# Side-chain preferences at a helical surface of Prp

The binder covered a largely helical surface of the ribosomal processing cysteine protease Prp from *Fructilactobacillus florum*, where hydrophobic side chains lay among polar and charged ones. It was a 77-residue minibinder that met this surface with its second and third helices.

Target sequence: MIKAQIKKTKYGLSGFVITGHADAAAYGQDIVCAAVSALTITTANSLSQIAGLHPQIDQNETQGGYLAVQLSAVEQKNQRGQILLQNLQLGLAEIANEYQDYVTLQS

Starting binder sequence: GRVITKRDLDDLIDALDDFGHPDYKKNAKAVLRIFKKNGMKGQKLMKIVLRNFRRIFRMEDPNGEYPELQDLFDRLV

In silico complex, binder last:
């Protein structure tokens, strides 16, 4: 089970946490894990490359995988960063809605 | 868009080689290879991923410097 959380503060979306994405156990789960990883890793890289931010990234591949990405309070005011995080939220919500047995999204 | 084929994904990977964002291209290639390996199953999932990538790409190329890549995204999504 992949668990996704988009984090919020009073300034907007502040980051995200993904767990369980490293477990590719079943045929259908393999492609869902790949899709979640593509969205989350591409977004993390785009926060740097497109928005010019320096997110704090914590990653551990043990126990099914863990990825956390966090913007500082100042960085949360960046308009491009907000658009990128909103795009991720939309994509993860679409995956969770179609693949409810594989992905949960907590907002 | 219609059913996404293996040729469509190969064309997209080739167009991403010209785009010049190695991390973005690397992640897209990895996802596309997994879809091809699984017999192109998960069409809805592929479209979710490609729509997400198209939105990011539009932020990256606001002046339309990569029209072939834009056209590919628009046809597939």
């Amino acid at each position: 089970m992949i668990k996704a959380q988009i984090k919020k503060t009073k300034y907007g979306l502040s980051g995200f946490v993904i767990t369980g994405h490293a477990d590719a156990a079943a045929y259908g789960q393999d492609i869902v894990c790949a899709a979640v990883s593509a969205l989350t890793i591409t977004t993390a890289n785009s926060l740097s490359q497109i928005a010019g931010l320096h997110p704090q990234i914590d990653q551990n591949e043990t126990q099914g995988g863990y990825l956390a990405v966090q913007l500082s309070a100042v960085e949360q005011k960046n308009q491009r960063g907000q658009i990128l995080l909103q795009n991720l939220q939309l994509g993860l919500a679409e995956i969770a809605n179609e693949y409810q047995d594989y992905v949960t999204l907590q907002s | 868009g219609r059913v996404i084929t293996k040729r469509d994904l190969d064309d997209l990977i080739d167009a991403l080689d010209d785009f010049g964002h190695p991390d973005y291209k690397k992640n897209a290639k990895a996802v596309l290879r997994i879809f091809k390996k699984n017999g192109m199953k998960g069409q809805k999932l592929m479209k979710i991923v490609l729509r997400n990538f198209r939105r990011i790409f539009r932020m990256e190329d606001p002046n339309g410097e990569y029209p072939e890549l834009q056209d590919l995204f628009d046809r597939l999504v």

All structures and binding effects described here were computed and would need to be confirmed by experiment. Every change was made in the binder, and each mutant was compared with the template, the best design up to that point.

## Helix 3 and the hydrophobic face

The mutant p.Leu45Phe + p.Arg55Met was predicted to destabilize the complex greatly. In helix 3, Leu45 had nestled among target Ile31, Val32, Ala35, Ile95 and Tyr99, whereas phenylalanine left Ile31 and reached Glu98. Met55 lay against target Ile83, Leu84 and Asn87 but could not reproduce arginine's hydrogen bond to Asn87. Either change might have contributed.

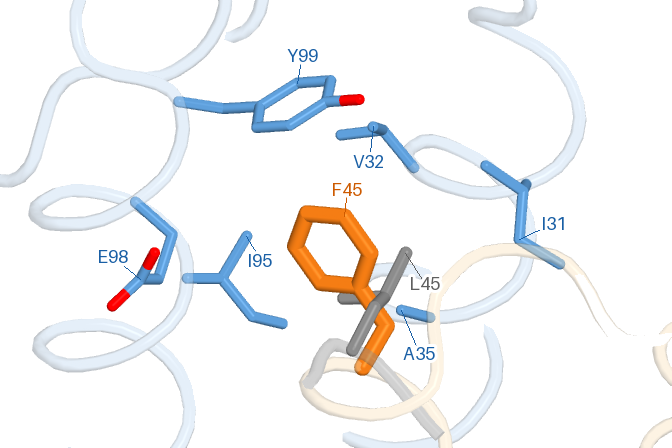
The p.Leu45Phe change near target Ile31, Ile95 and Tyr99, with the old side chain gray, the new one orange and target residues blue. Each close-up shows one of several predicted models, with close polar atoms joined by dashes; the discussion ignores those that don't recur across predictions.

With p.Arg51His + p.Ile56Tyr, predicted affinity decreased. The shorter His51 gave up arginine's salt bridge to target Glu94. Further along helix 3, Ile56 had only grazed Prp, while tyrosine contacted target Thr42, Thr43 and Leu84 and hydrogen-bonded to Thr43. The lost charge pair may have outweighed these additions, although the tyrosine could itself have been unfavorable.

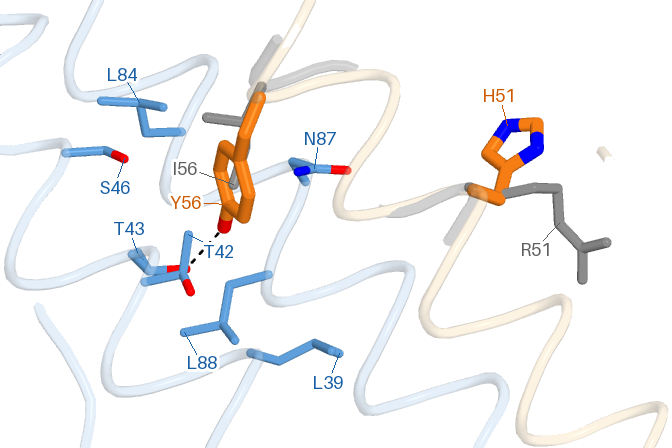
The p.Arg51His + p.Ile56Tyr changes, with target Thr42, Thr43, Leu84 and Asn87.

On its own, p.Leu45Phe scored far below the template. The ring kept all of leucine's target neighbors, and binder Asn52 lost its backbone hydrogen bond to target Asn87. The local contacts did not explain so large a penalty, but a bulky, flat ring may have fitted poorly in a space suited to leucine.

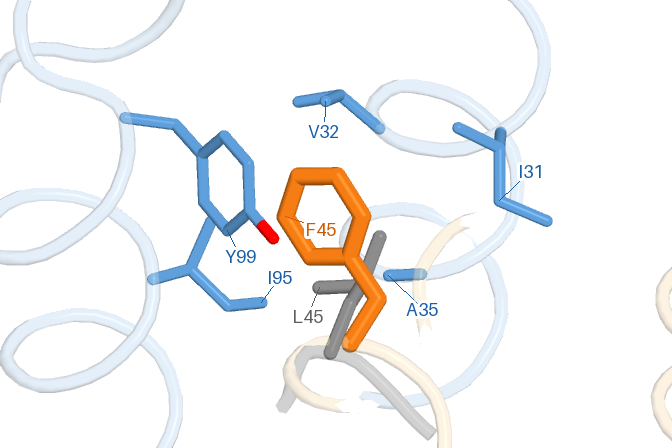
The p.Leu45Phe change among target Ile31, Val32, Ala35, Ile95 and Tyr99.

Predicted affinity decreased sharply for p.Leu45Val + p.Ile56Trp. Of leucine's target partners, the shorter valine retained only Ile31 and Tyr99, and Trp56 settled against Thr42. Binder Val49 and Phe53 also lost contact with target Leu39 and Thr42, respectively. An underfilled pocket, a crowding tryptophan or both could have loosened helix 3.

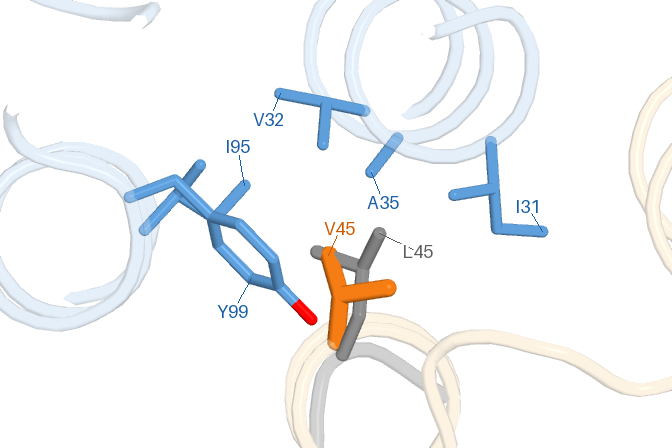
The p.Leu45Val change beside target Ile31, Val32, Ala35, Ile95 and Tyr99.

## Helix 2 and the surroundings of target Ile31

The helix 2 mutant p.Asp23Asn + p.Ile34Val scored about level with the template, which was retained. Asp23 had touched target Asn45 and hydrogen-bonded to Gln49; asparagine instead touched Thr42 and bonded to Ser46. Val34 kept isoleucine's contact with target Ala34 and added Ile31. This polar edge appeared to accept alternative hydrogen-bond partners.

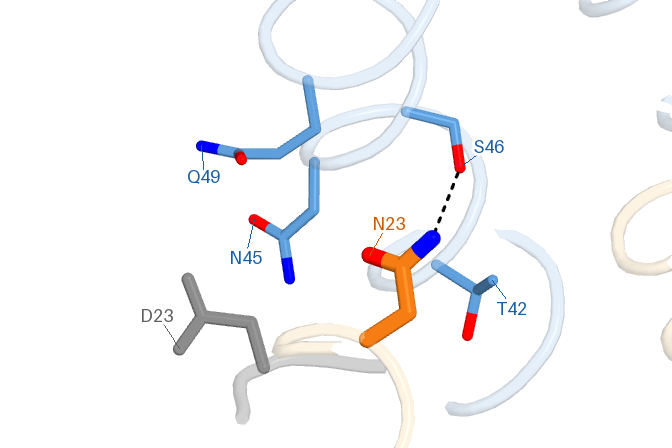
The p.Asp23Asn change near target Thr42, Asn45, Ser46 and Gln49.

A decrease in predicted affinity followed p.Lys41Arg + p.Ile48Met. At loop position 41, both side chains merely brushed target Ile31. In helix 3, Ile48 had rested on target Gly91, Glu94 and Ile95, while methionine moved off Gly91 toward Glu98. A branched side chain may have suited this shallow site better than a flexible one, though the changes were not separated.

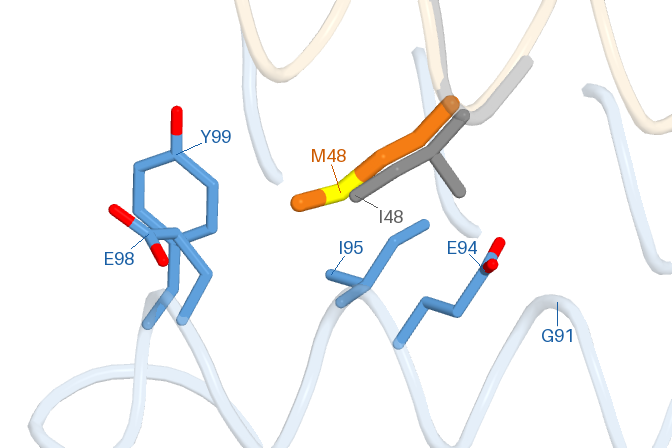
The p.Ile48Met change against target Gly91, Glu94, Ile95 and Glu98.

For p.Phe35Tyr + p.Asn38Gln, predicted affinity was essentially unchanged, and the template stood. Both helix 2 residues had touched target Ile31, and Gln38 still did, but Tyr35 made no lasting contact. Binder Val31 and Ile34 lost their packing, while binder Asn27 gained a hydrogen bond to target Thr42. Losses and gains along this helix seemed to balance.

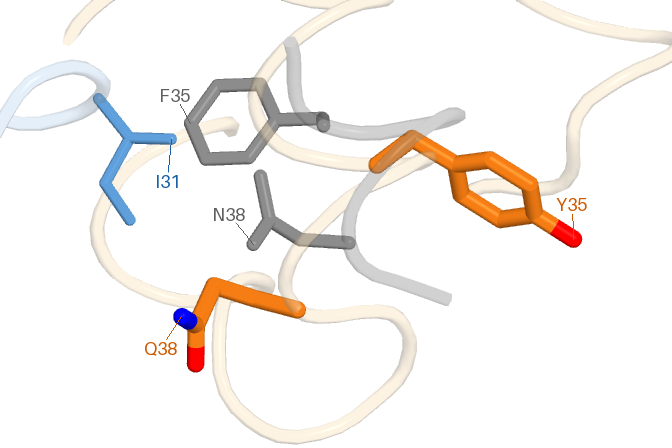
The p.Phe35Tyr + p.Asn38Gln changes near target Ile31, with the old binder superposed on the new pose.

The single change p.Leu45Asn was predicted to destabilize the complex severely. Asparagine hydrogen-bonded to the backbone of target Ile31 and still touched Ala35 and Tyr99, but lost Val32 and Ile95. Burying an amide among nonpolar groups costs it its water partners, and the new bond probably could not repay this. Together with the phenylalanine result, this suggested that both shape and hydrophobicity mattered here.

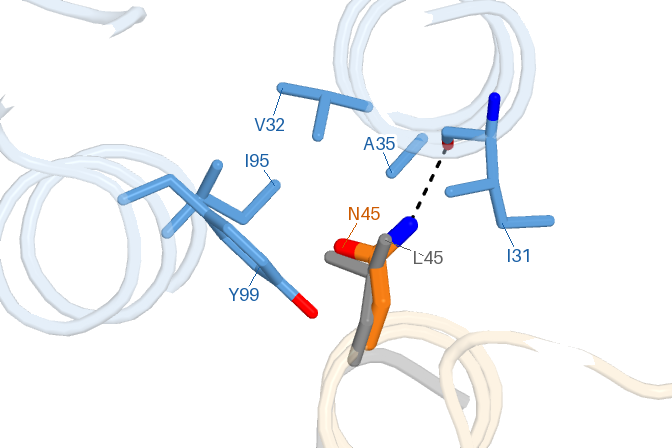
The p.Leu45Asn change amid target Ile31, Val32, Ala35, Ile95 and Tyr99.

## The far end of helix 3 and the rim

The mutant p.Phe53Met + p.Met59Glu scored well below the template, by a large margin. Phe53 had covered target Ala38 and Thr42, whereas methionine found no stable partner. Met59 had lain among target Ile50, Arg80, Ile83 and Leu84. Glutamate kept Ile50 and formed a salt bridge and a backbone hydrogen bond with Arg80, but left Ile83 and Leu84. The polar gains apparently failed to offset the packing lost at the two sites.

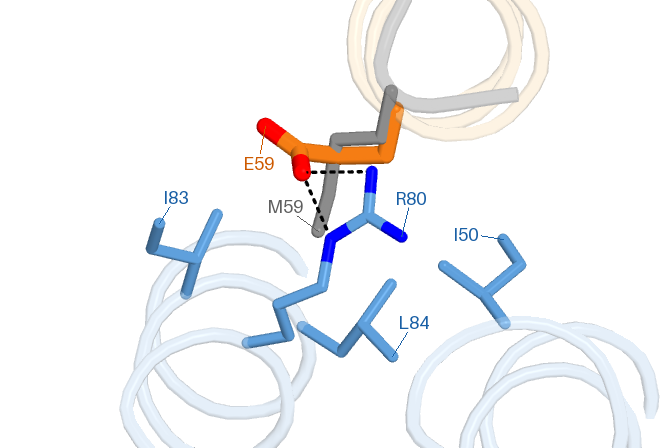
The p.Met59Glu change near target Ile50, Arg80, Ile83 and Leu84.

Introducing p.Met59Tyr decreased predicted affinity. Tyrosine touched target Arg80 and Ile83 but no longer Ile50 or Leu84, and a new salt bridge from binder Arg55 to target Glu94 did not rescue the mutant. Methionine's flexible, nonpolar chain probably spanned this patch better than either a rigid ring or a carboxylate.

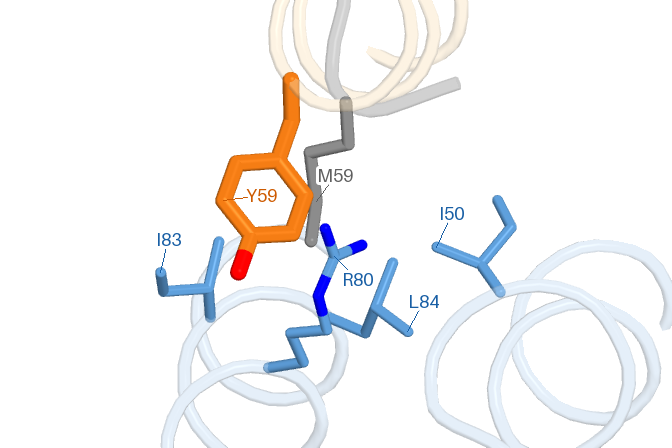
The p.Met59Tyr change beside target Ile50, Arg80, Ile83 and Leu84.

The loop change p.His21Gly left predicted stability about the same and was not carried forward. Histidine had only skimmed target Gln49, and glycine made no persistent contact. Nearby binder Asp23 also lost its interactions with target Asn45 and Gln49, suggesting that this rim contributed little.

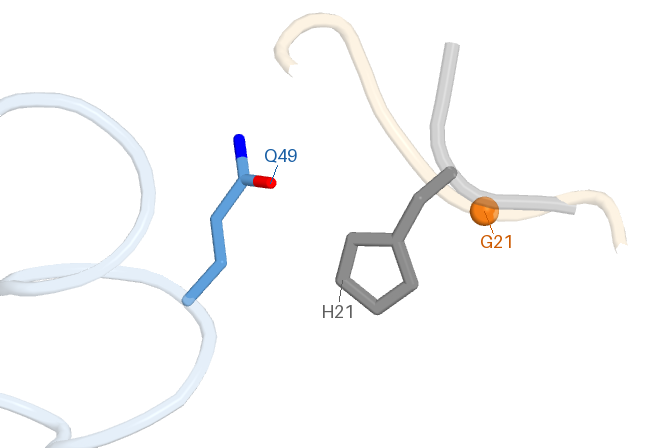
The p.His21Gly change next to target Gln49.

## The center of the interface

With p.Asn52Arg, predicted affinity increased, and this mutant became the template. In the middle of helix 3, Asn52 had touched target Leu39 and hydrogen-bonded with Asn87. Arginine kept both partners, extended its packing over Asn87, Leu90 and Gly91, and formed a salt bridge with Glu94, although binder Arg55 lost its hydrogen bond to Asn87. A long aliphatic stem with a polar tip seemed well matched to this mixed surface.

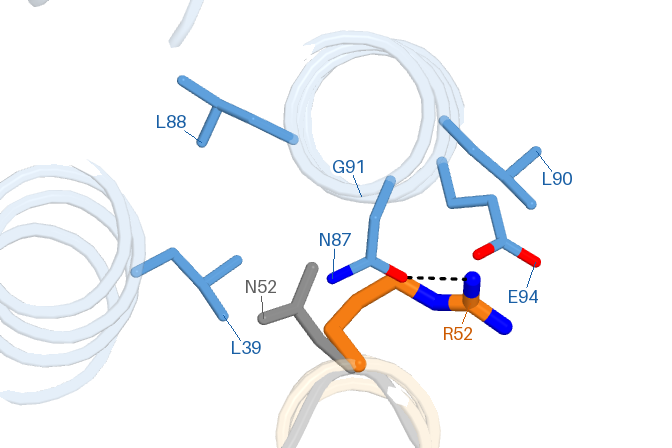
The p.Asn52Arg change among target Leu39, Asn87, Leu90, Gly91 and Glu94.

Added to the Arg52 template, p.Ile34Val + p.Phe53Leu was predicted to stabilize the complex, and both changes were carried forward. Val34 touched target Asp30 and Ile31 as well as isoleucine's partner, Ala34. Leu53 released target Ala38 but held Leu39 and Thr42, and binder Lys44 gained packing against target Glu98. Smaller side chains may have let the helices seat more comfortably. Val34 had appeared earlier in a neutral pair, but neither change was tested alone.

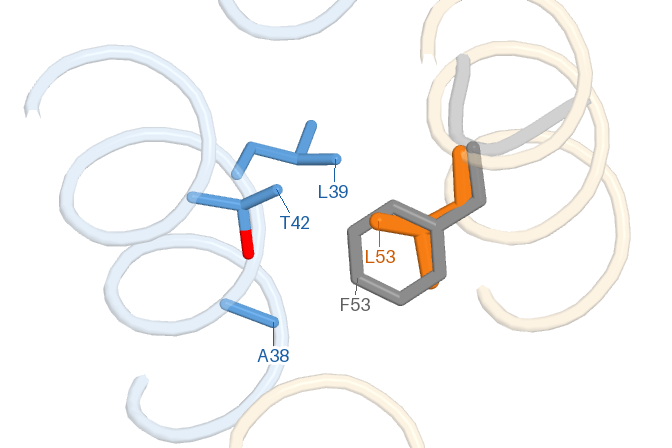
The p.Phe53Leu change against target Ala38, Leu39 and Thr42.

Next, p.Arg52Ile scored below this updated template. Isoleucine preserved packing on target Leu39, Asn87 and Gly91, along with the backbone hydrogen bond, but lost Leu90 and the side-chain hydrogen bond to Asn87. The Glu94 salt bridge was already absent from this template's model, so arginine's advantage over both isoleucine and asparagine more likely came from combining reach with hydrogen bonding.

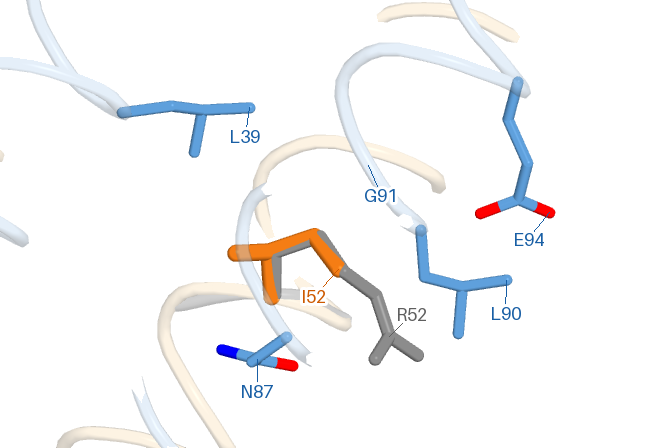
The p.Arg52Ile change near target Leu39, Asn87, Leu90 and Gly91.

In helix 2, p.Asn27Ala was predicted to destabilize the complex. Asparagine had made only glancing contact with target Ala38, Ile41, Thr42 and Asn45, whereas alanine packed against Ile41. However, binder Asp23 left target Asn45, and binder Tyr24 moved from Thr42 to Gln49. Asn27 may have helped position the helix, though its own contacts did not account for the result.

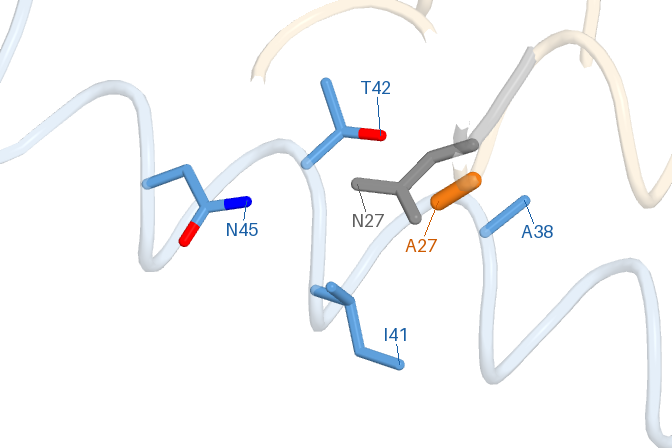
The p.Asn27Ala change facing target Ala38, Ile41, Thr42 and Asn45.

## The start of helix 3

Predicted affinity decreased steeply with p.Lys44Phe. Lysine had both leaned on target Glu98 and formed a salt bridge with it, while phenylalanine kept only the packing. Binder Leu53 also lost contact with target Leu39. Leaving a carboxylate beside a nonpolar ring, without its charge partner, was the likeliest cause.

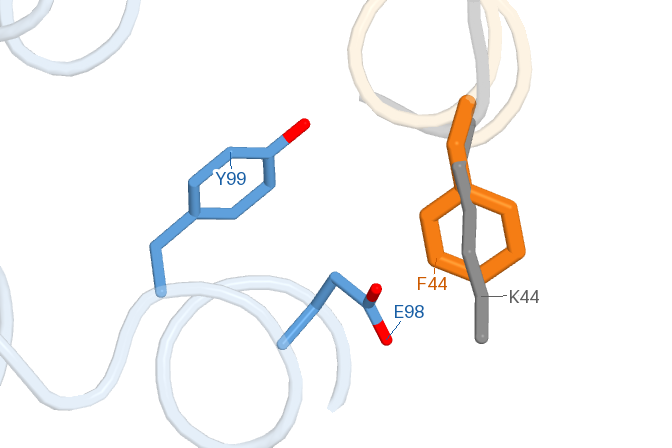
The p.Lys44Phe change near target Glu98 and Tyr99.

The mutant p.Val34Ala + p.Ile48Leu scored far below the template. In helix 2, alanine gave up valine's packing on target Asp30, Ile31 and Ala34, retaining only faint contact with the latter two. Leu48 touched target Glu94 and Ile95 just as isoleucine had, and binder Leu53 lost target Thr42. The truncation at position 34 was the more visible defect, but altered branching at position 48 could also have mattered.

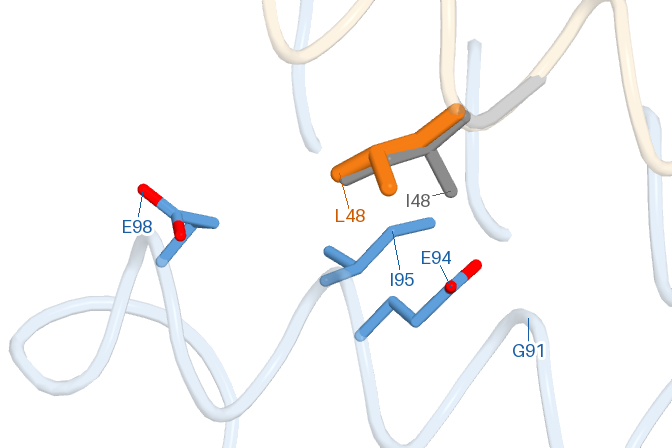
The p.Ile48Leu change against target Gly91, Glu94, Ile95 and Glu98.

The pair p.Lys41Asn + p.Val49Glu was predicted to destabilize the complex strongly. Loop residue 41 remained peripheral, grazing target Tyr27 instead of Ile31. Val49 had sat on target Ala35, whereas glutamate lay against Leu39, and the binder shifted on the surface. A charge placed on this hydrophobic floor plausibly drove the movement, although it was not tested in isolation.

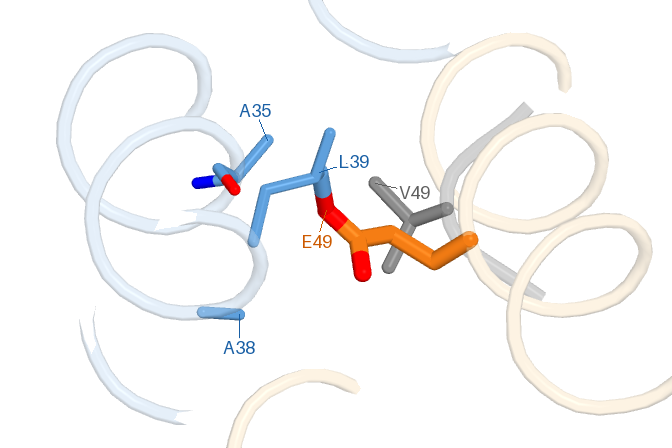
The p.Val49Glu change beside target Ala35, Ala38 and Leu39.

## What Prp wants from a binder

The best design carried p.Ile34Val + p.Asn52Arg + p.Phe53Leu. It scored far above the starting binder, and its interface was predicted with confidence.

Final binder sequence: GRVITKRDLDDLIDALDDFGHPDYKKNAKAVLRVFKKNGMKGQKLMKIVLRRLRRIFRMEDPNGEYPELQDLFDRLV

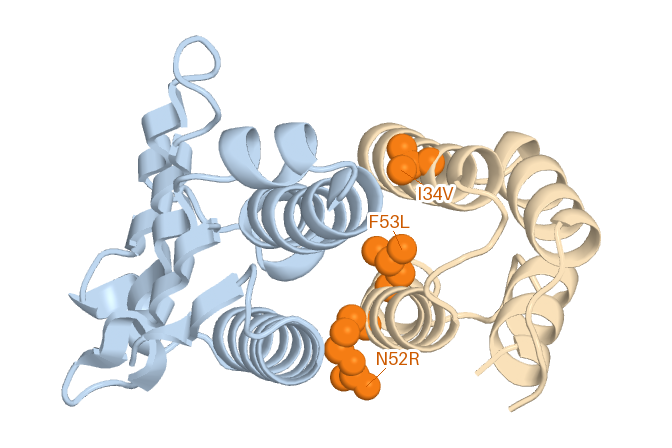
The final complex, with the target pale blue, the binder pale orange and side chains that differ from the start shown as orange spheres.

The predictions favored an interface carried mainly by binder helix 3. The clearest preferences were leucine at position 45, in the pocket bounded by target Ile31, Val32, Ala35, Ile95 and Tyr99, and methionine at 59, spanning target Ile50, Ile83 and Leu84. They also favored lysine at 44 opposite target Glu98, and arginine at 52 reaching across target Leu39, Asn87 and Leu90.

Paired changes gave less certain support to branched aliphatic residues at binder positions 34 (valine), 48 (isoleucine), 49 (valine) and 53 (leucine), and to keeping Arg51. In helix 2, asparagine was preferred to alanine at 27, while positions 23, 35 and 38, like loop position 21, appeared more tolerant.

The predictions disfavored aromatic rings at binder positions 44, 45 and 59, polar groups on the hydrophobic patches and, more tentatively, side chains too short to fill positions 34 and 45. New hydrogen bonds or salt bridges did not rescue mutants that had surrendered central hydrophobic packing.